Editing a nanobody against an archaeal NUDIX hydrolase

The target was a NUDIX hydrolase from a Candidatus Aenigmatarchaeota archaeon, or possibly one domain of it. Its site combined a helical surface, bearing both hydrophobic and charged side chains, with neighbouring loops and aromatic residues. All structures and binding outcomes described here were computed, and none was measured.

Target sequence: MLKRFELHSTVAIVAKHKGKYLLVKRANKPFKGYWAVPGGHIDPGESAYEAAVREAKEEVGNGLQLEKRPAFSFVHDVYIAHRHHCLVFMAKVKDRGKIRAGSDAARLGFFTINQMRRMNLTDYTLLIINKLLENKL

Starting nanobody sequence: QVQLQESGGGLVQPGGSLRLSCAASGSIADFNYMGWYRQPPGKQREWVATINRNGDTNYADSVKGRFAISRDNAKNTVYLQMNDLKPEDTAVYYCNAIDLRSHSWGQGTQVTVSS

Residues are numbered sequentially along each chain, not by an antibody scheme. Initially, binder Tyr33 in CDR1 lay among target Phe31, Tyr34, Asp123 and Leu126, while binder Arg53 in CDR2 hydrogen-bonded to the backbone of target Arg117. In CDR3, binder Ile98 and Leu100 covered the hydrophobic patch around target Leu126. Each design was made from, and compared with, the best so far, called the incumbent.

The first design carried p.Ser102Glu, and the predicted effect was neutral. Serine and glutamate at this CDR3 position both merely grazed target Asn130, so the new charge had no evident partner. A salt bridge between binder Arg45 and target Asp77 disappeared while some packing was gained elsewhere. The starting nanobody remained the incumbent.

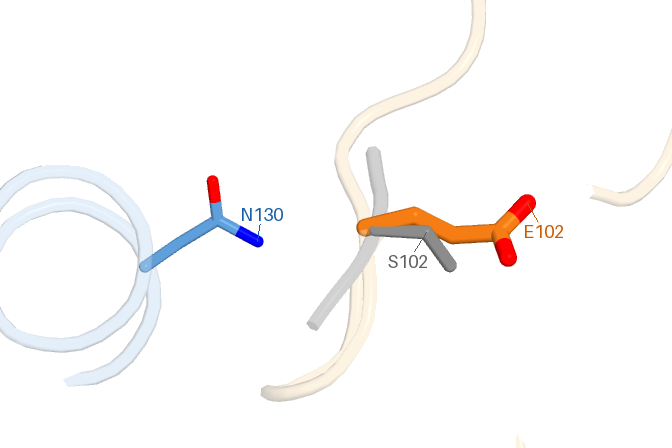
The p.Ser102Glu edit beside target Asn130, with the old side chain gray, the new one orange and the target blue. The close-ups each come from a single predicted structure, whose polar contacts are dashed; a bond that most other predictions lack is treated as absent in the text.

Combining p.Arg53Glu, p.Asn58Pro and p.Ser102Pro made the nanobody far less likely to bind, by the model. It could not be placed reliably, leaving no new contacts to inspect. Removing the arginine's hold on target Arg117 and Arg118 may have mattered, as may the backbone constraints of two prolines.

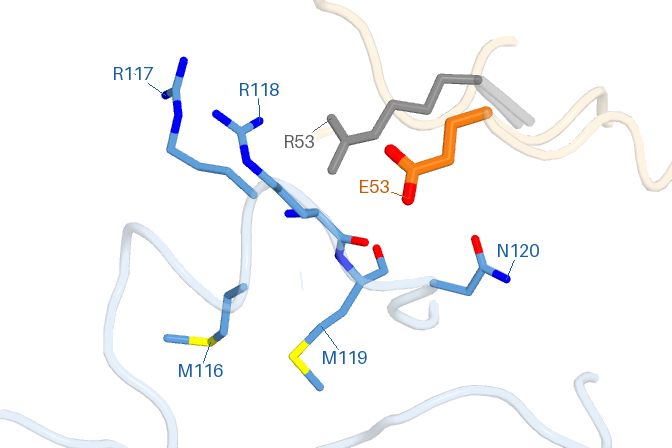
The p.Arg53Glu edit, superimposed on the earlier pose, near target Arg117, Arg118 and Met119.

With p.Ile98Phe, the prediction was essentially unchanged, and the edit was not kept. Isoleucine had rested against target Leu126 and Leu127, whereas the ring met Asp123 and Leu126. The position apparently had room for a larger nonpolar group, which exchanged one neighbour for another.

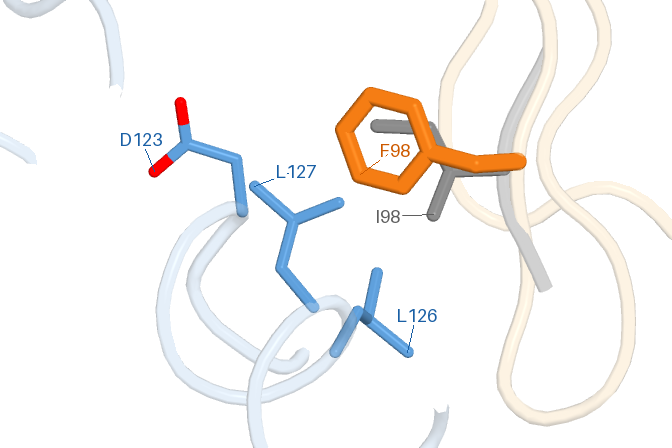
The p.Ile98Phe edit with target Asp123, Leu126 and Leu127.

The next design joined p.Tyr33Phe, p.Asn58Arg and p.Asp99Ile; its predicted effect was positive, and it became the incumbent. Binder Phe33 retained most of the tyrosine's packing but, lacking a hydroxyl, lost the hydrogen bond to the backbone of target Leu121. The other two positions had scarcely reached the target. Now binder Arg58 lay against target Tyr79, and the backbone of binder Ile99 bonded to target Asn130, replacing a bond from binder Leu100. No one edit could be credited.

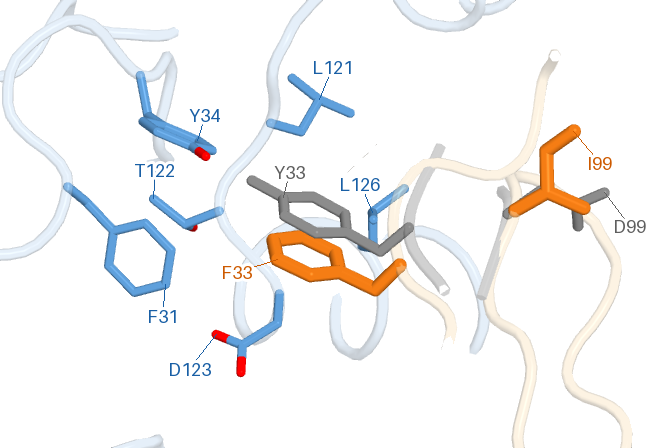
The p.Tyr33Phe and p.Asp99Ile edits with target Phe31, Tyr34, Leu121, Asp123 and Leu126.

For p.Ile98Tyr alone, the predicted effect was strongly negative. Isoleucine had packed against target Leu126 and Leu127, but the variant had no dependable pose. Since phenylalanine had been tolerated, albeit in a different background, the added hydroxyl was a plausible culprit: burying a polar group beside leucines is costly unless it finds a partner.

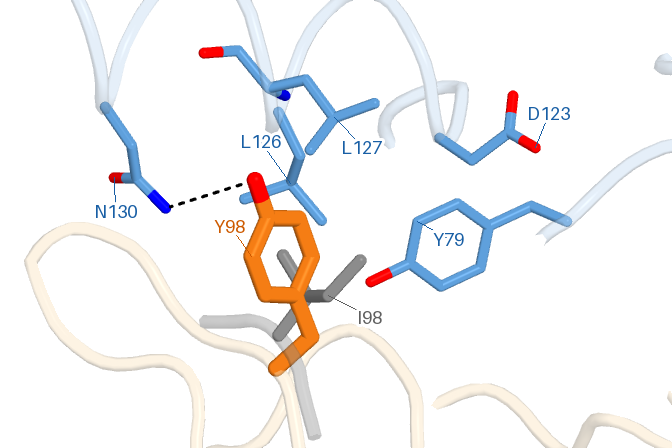
The p.Ile98Tyr edit with target Tyr79, Asp123, Leu126, Leu127 and Asn130.

A design bearing p.Arg58Asn, p.Ile98Leu and p.Ser102Glu was more likely to bind, by the model, and all three edits were carried forward. Binder Leu98 kept target Leu126 and Leu127 and also reached Asp123, perhaps because leucine branches farther from the backbone than isoleucine. The restored binder Asn58 still met target Tyr79, and position 102 stayed peripheral. The contacts thus suggested the leucine, although it was not tested alone.

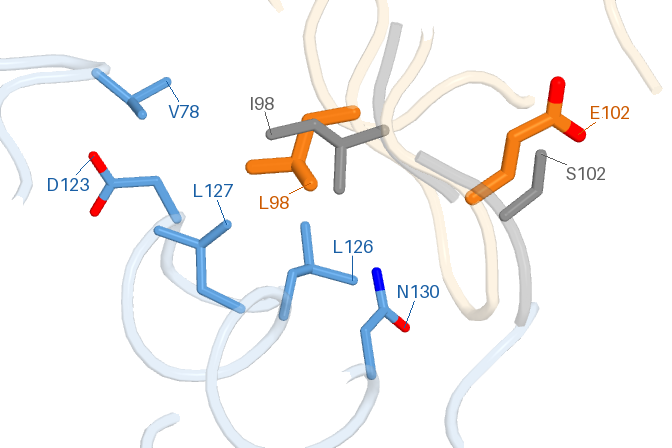
The p.Ile98Leu and p.Ser102Glu edits with target Asp123, Leu126, Leu127 and Asn130.

The single edit p.Ile99Ser had a positive predicted effect and entered the incumbent. Both residues bonded to target Asn130 through the binder's backbone, so the local contacts did not explain the gain. The salt bridge from binder Arg45 to target Asp77 returned, though earlier designs had lost it without a net penalty.

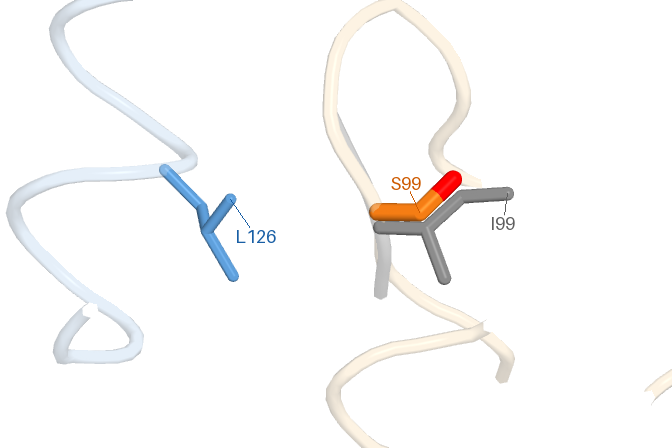
The p.Ile99Ser edit near target Leu126.

Together, p.Arg53Tyr, p.Ser99Val and p.Leu100Gly left the nanobody much less likely to bind, by the model, and without a trustworthy placement. Binder Leu100 had nestled among target Met116, Arg117, Leu121, Leu126 and Ile129, a largely hydrophobic surface that glycine has no side chain to cover. Tyrosine was also unlikely to reproduce the arginine's bonds to the target backbone from Arg117 to Met119. Either loss could have contributed, as could the valine.

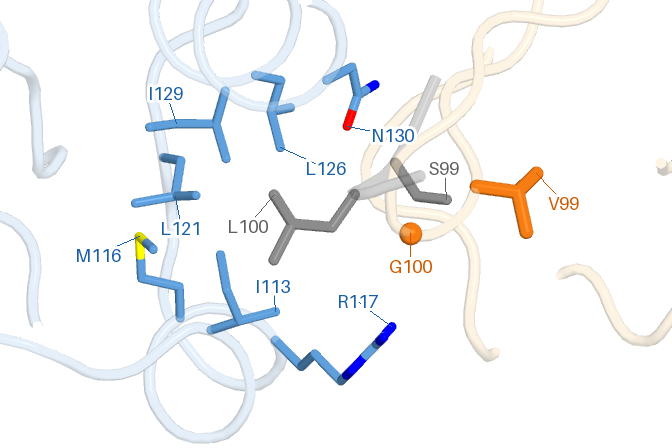
The p.Leu100Gly and p.Ser99Val edits, superimposed on the earlier pose, with target Met116, Leu121, Leu126, Ile129 and Asn130.

The predicted effect of p.Thr50Leu, p.Ser99Ile and p.Arg101Gln was sharply negative. Binder position 50 still touched target Tyr79, and position 99 kept its backbone bond. Binder Gln101 even replaced a like-charge encounter with target Arg117 by a hydrogen bond. However, binder Arg45 parted from target Asp77, and binder Leu100 from target Leu121. Undoing the favourable serine probably contributed, but the contacts did not account for so large a decline.

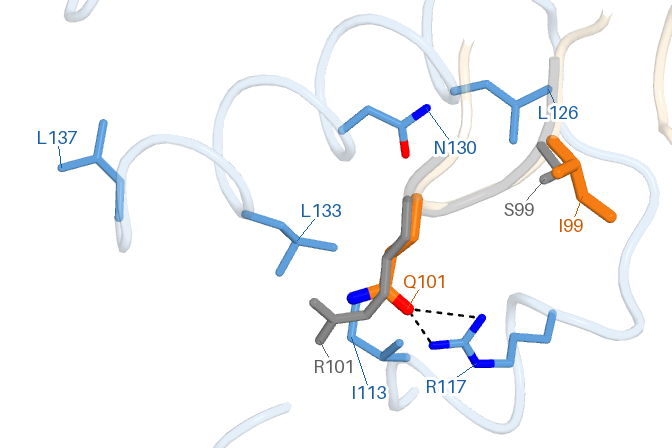
The p.Arg101Gln and p.Ser99Ile edits with target Arg117, Leu126, Asn130 and Leu133.

Next came p.Phe33Val, p.Tyr59Asn and p.Arg101Lys, which the model judged far less likely to bind. Binder Phe33 had spanned target Phe31, Tyr34, Tyr79, Thr122, Asp123 and Leu126, whereas valine only brushed Tyr79. Losing that packing with no polar bonds in return seemed the likeliest cause. Binder Lys101 remained near the positive charge of target Arg117 and lacked the arginine's contact with target Leu133; position 59 had no consistent contact in either form.

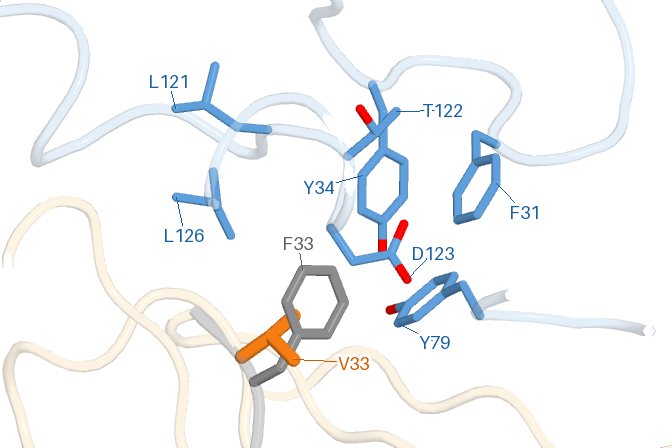
The p.Phe33Val edit among target Phe31, Tyr34, Tyr79, Asp123 and Leu126.

Pairing p.Phe33Asn with p.Asn52Ser gave a positive predicted effect and a new incumbent. In place of broad aromatic packing, binder Asn33 hydrogen-bonded to target Asp123 and the backbone of target Leu121, while still touching Leu126. Binder Ser52 exchanged a hydrogen bond to target Tyr34 for packing against that ring and a bond to target Asn120. The pose shifted: binder Asn32 gained bonds to the backbone of target Met116 and Arg117, and binder Tyr37 gained one to target Asp123, although binder Ser99 lost its backbone bond. The smaller polar pair may have let this network form.

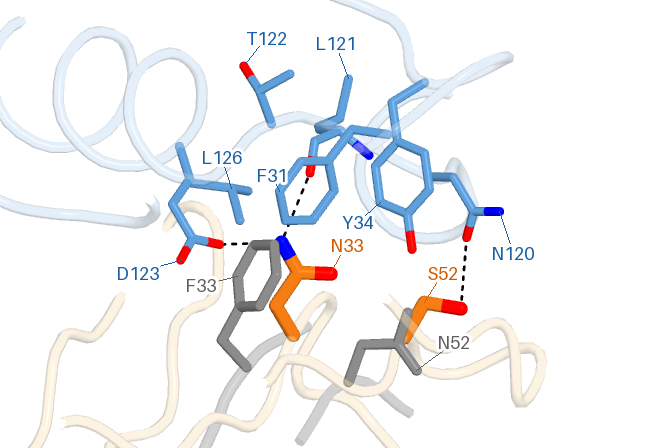
The p.Phe33Asn and p.Asn52Ser edits with target Tyr34, Asn120, Leu121, Asp123 and Leu126.

With p.Asn33His and p.Leu98Tyr, binding became much less likely, by the model. Both positions kept their partners, but elsewhere binder Tyr37, Asn54 and Asp56 lost contacts with target Val78, Asn120 and Tyr34, respectively. The bulkier rings may have disturbed the surrounding fit, consistent with the earlier result for tyrosine at position 98.

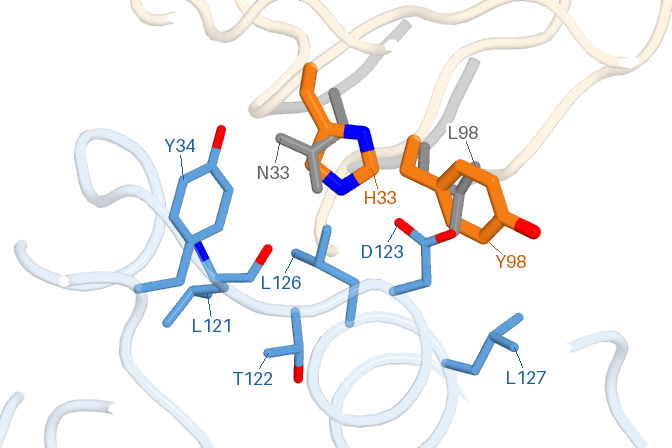
The p.Asn33His and p.Leu98Tyr edits with target Leu121, Asp123, Leu126 and Leu127.

The design containing p.Ser52Arg, p.Arg53Lys and p.Leu98Val had a negative predicted effect. Binder Arg52 traded the bond to target Asn120 for a salt bridge with Asp123, but the pose moved and binder Asn32 lost its bonds to the target backbone. Binder Lys53 hardly reached target Arg117, and the shorter Val98 retained only target Leu126. The new charge pair apparently could not repay these losses.

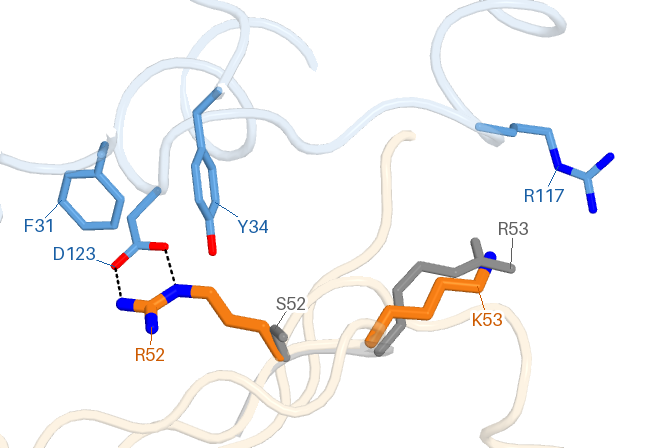
The p.Ser52Arg and p.Arg53Lys edits, with the old binder superimposed on the new pose, near target Phe31, Tyr34, Arg117 and Asp123.

When p.Asn32His, p.Asn33Arg and p.Ser52Asn were combined, the predicted effect was strongly negative. Binder His32 preserved the asparagine's bonds to the target backbone. Binder Arg33 formed a salt bridge with target Asp123 but gave up target Leu121 and Leu126, and binder Asn52 bonded to target Tyr34 instead of Asn120. The binder's framework also lost its links to target Asp77, Val78 and Asp123. The long arginine may have disrupted the network around Asp123, though its role was not isolated.

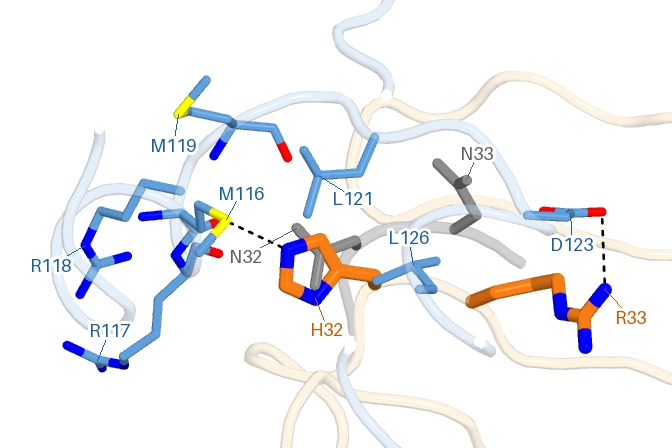
The p.Asn32His and p.Asn33Arg edits with target Met116, Arg117, Met119, Leu121 and Asp123.

After p.Arg101Thr, the nanobody was about as likely to bind, by the model, and the incumbent stood. Both residues hydrogen-bonded to target Asn130 through their own backbone, which presumably made the side chain less important.

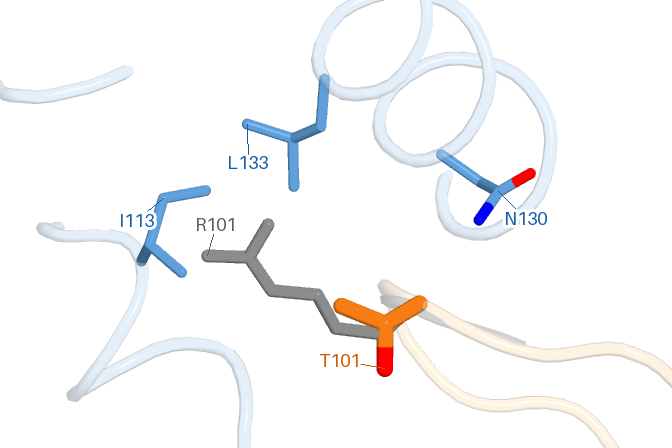
The p.Arg101Thr edit with target Ile113, Asn130 and Leu133.

The best design overall was the one that introduced Asn33 and Ser52. It differed from the start by p.Tyr33Asn, p.Asn52Ser, p.Ile98Leu, p.Asp99Ser and p.Ser102Glu, and the model, confident in its interface, found it far more likely to bind.

Final nanobody sequence: QVQLQESGGGLVQPGGSLRLSCAASGSIADFNNMGWYRQPPGKQREWVATISRNGDTNYADSVKGRFAISRDNAKNTVYLQMNDLKPEDTAVYYCNALSLREHSWGQGTQVTVSS

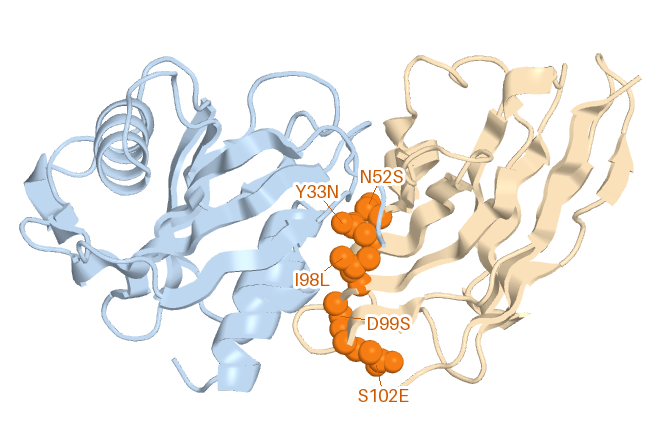
The final complex, with the target pale blue, the binder pale orange and side chains that differ from the start as orange spheres.

For this target, the predictions favoured a hydrophobic CDR3 anchor beside a compact polar network. Leucines at binder positions 98 and 100 covered the patch around target Leu126, while the CDR3 backbone engaged target Asn130. Asparagines at binder positions 32 and 33, with Ser52 and Arg53, supplied hydrogen bonds along the target from Met116 to Asp123. Framework Tyr37, Arg45 and Trp47 extended the binder's footprint to target Val78, Asp77 and Tyr79. Serine was preferred to isoleucine at binder position 99, whereas positions 101 and 102 each tolerated a substitution.

The predictions most clearly disfavoured tyrosine at binder position 98. On the weaker evidence of combined edits, they also argued against removing the Leu100 side chain, replacing Arg53, or placing valine, histidine or arginine at position 33. A new salt bridge to target Asp123 brought no predicted advantage in designs that surrendered the surrounding hydrogen bonds.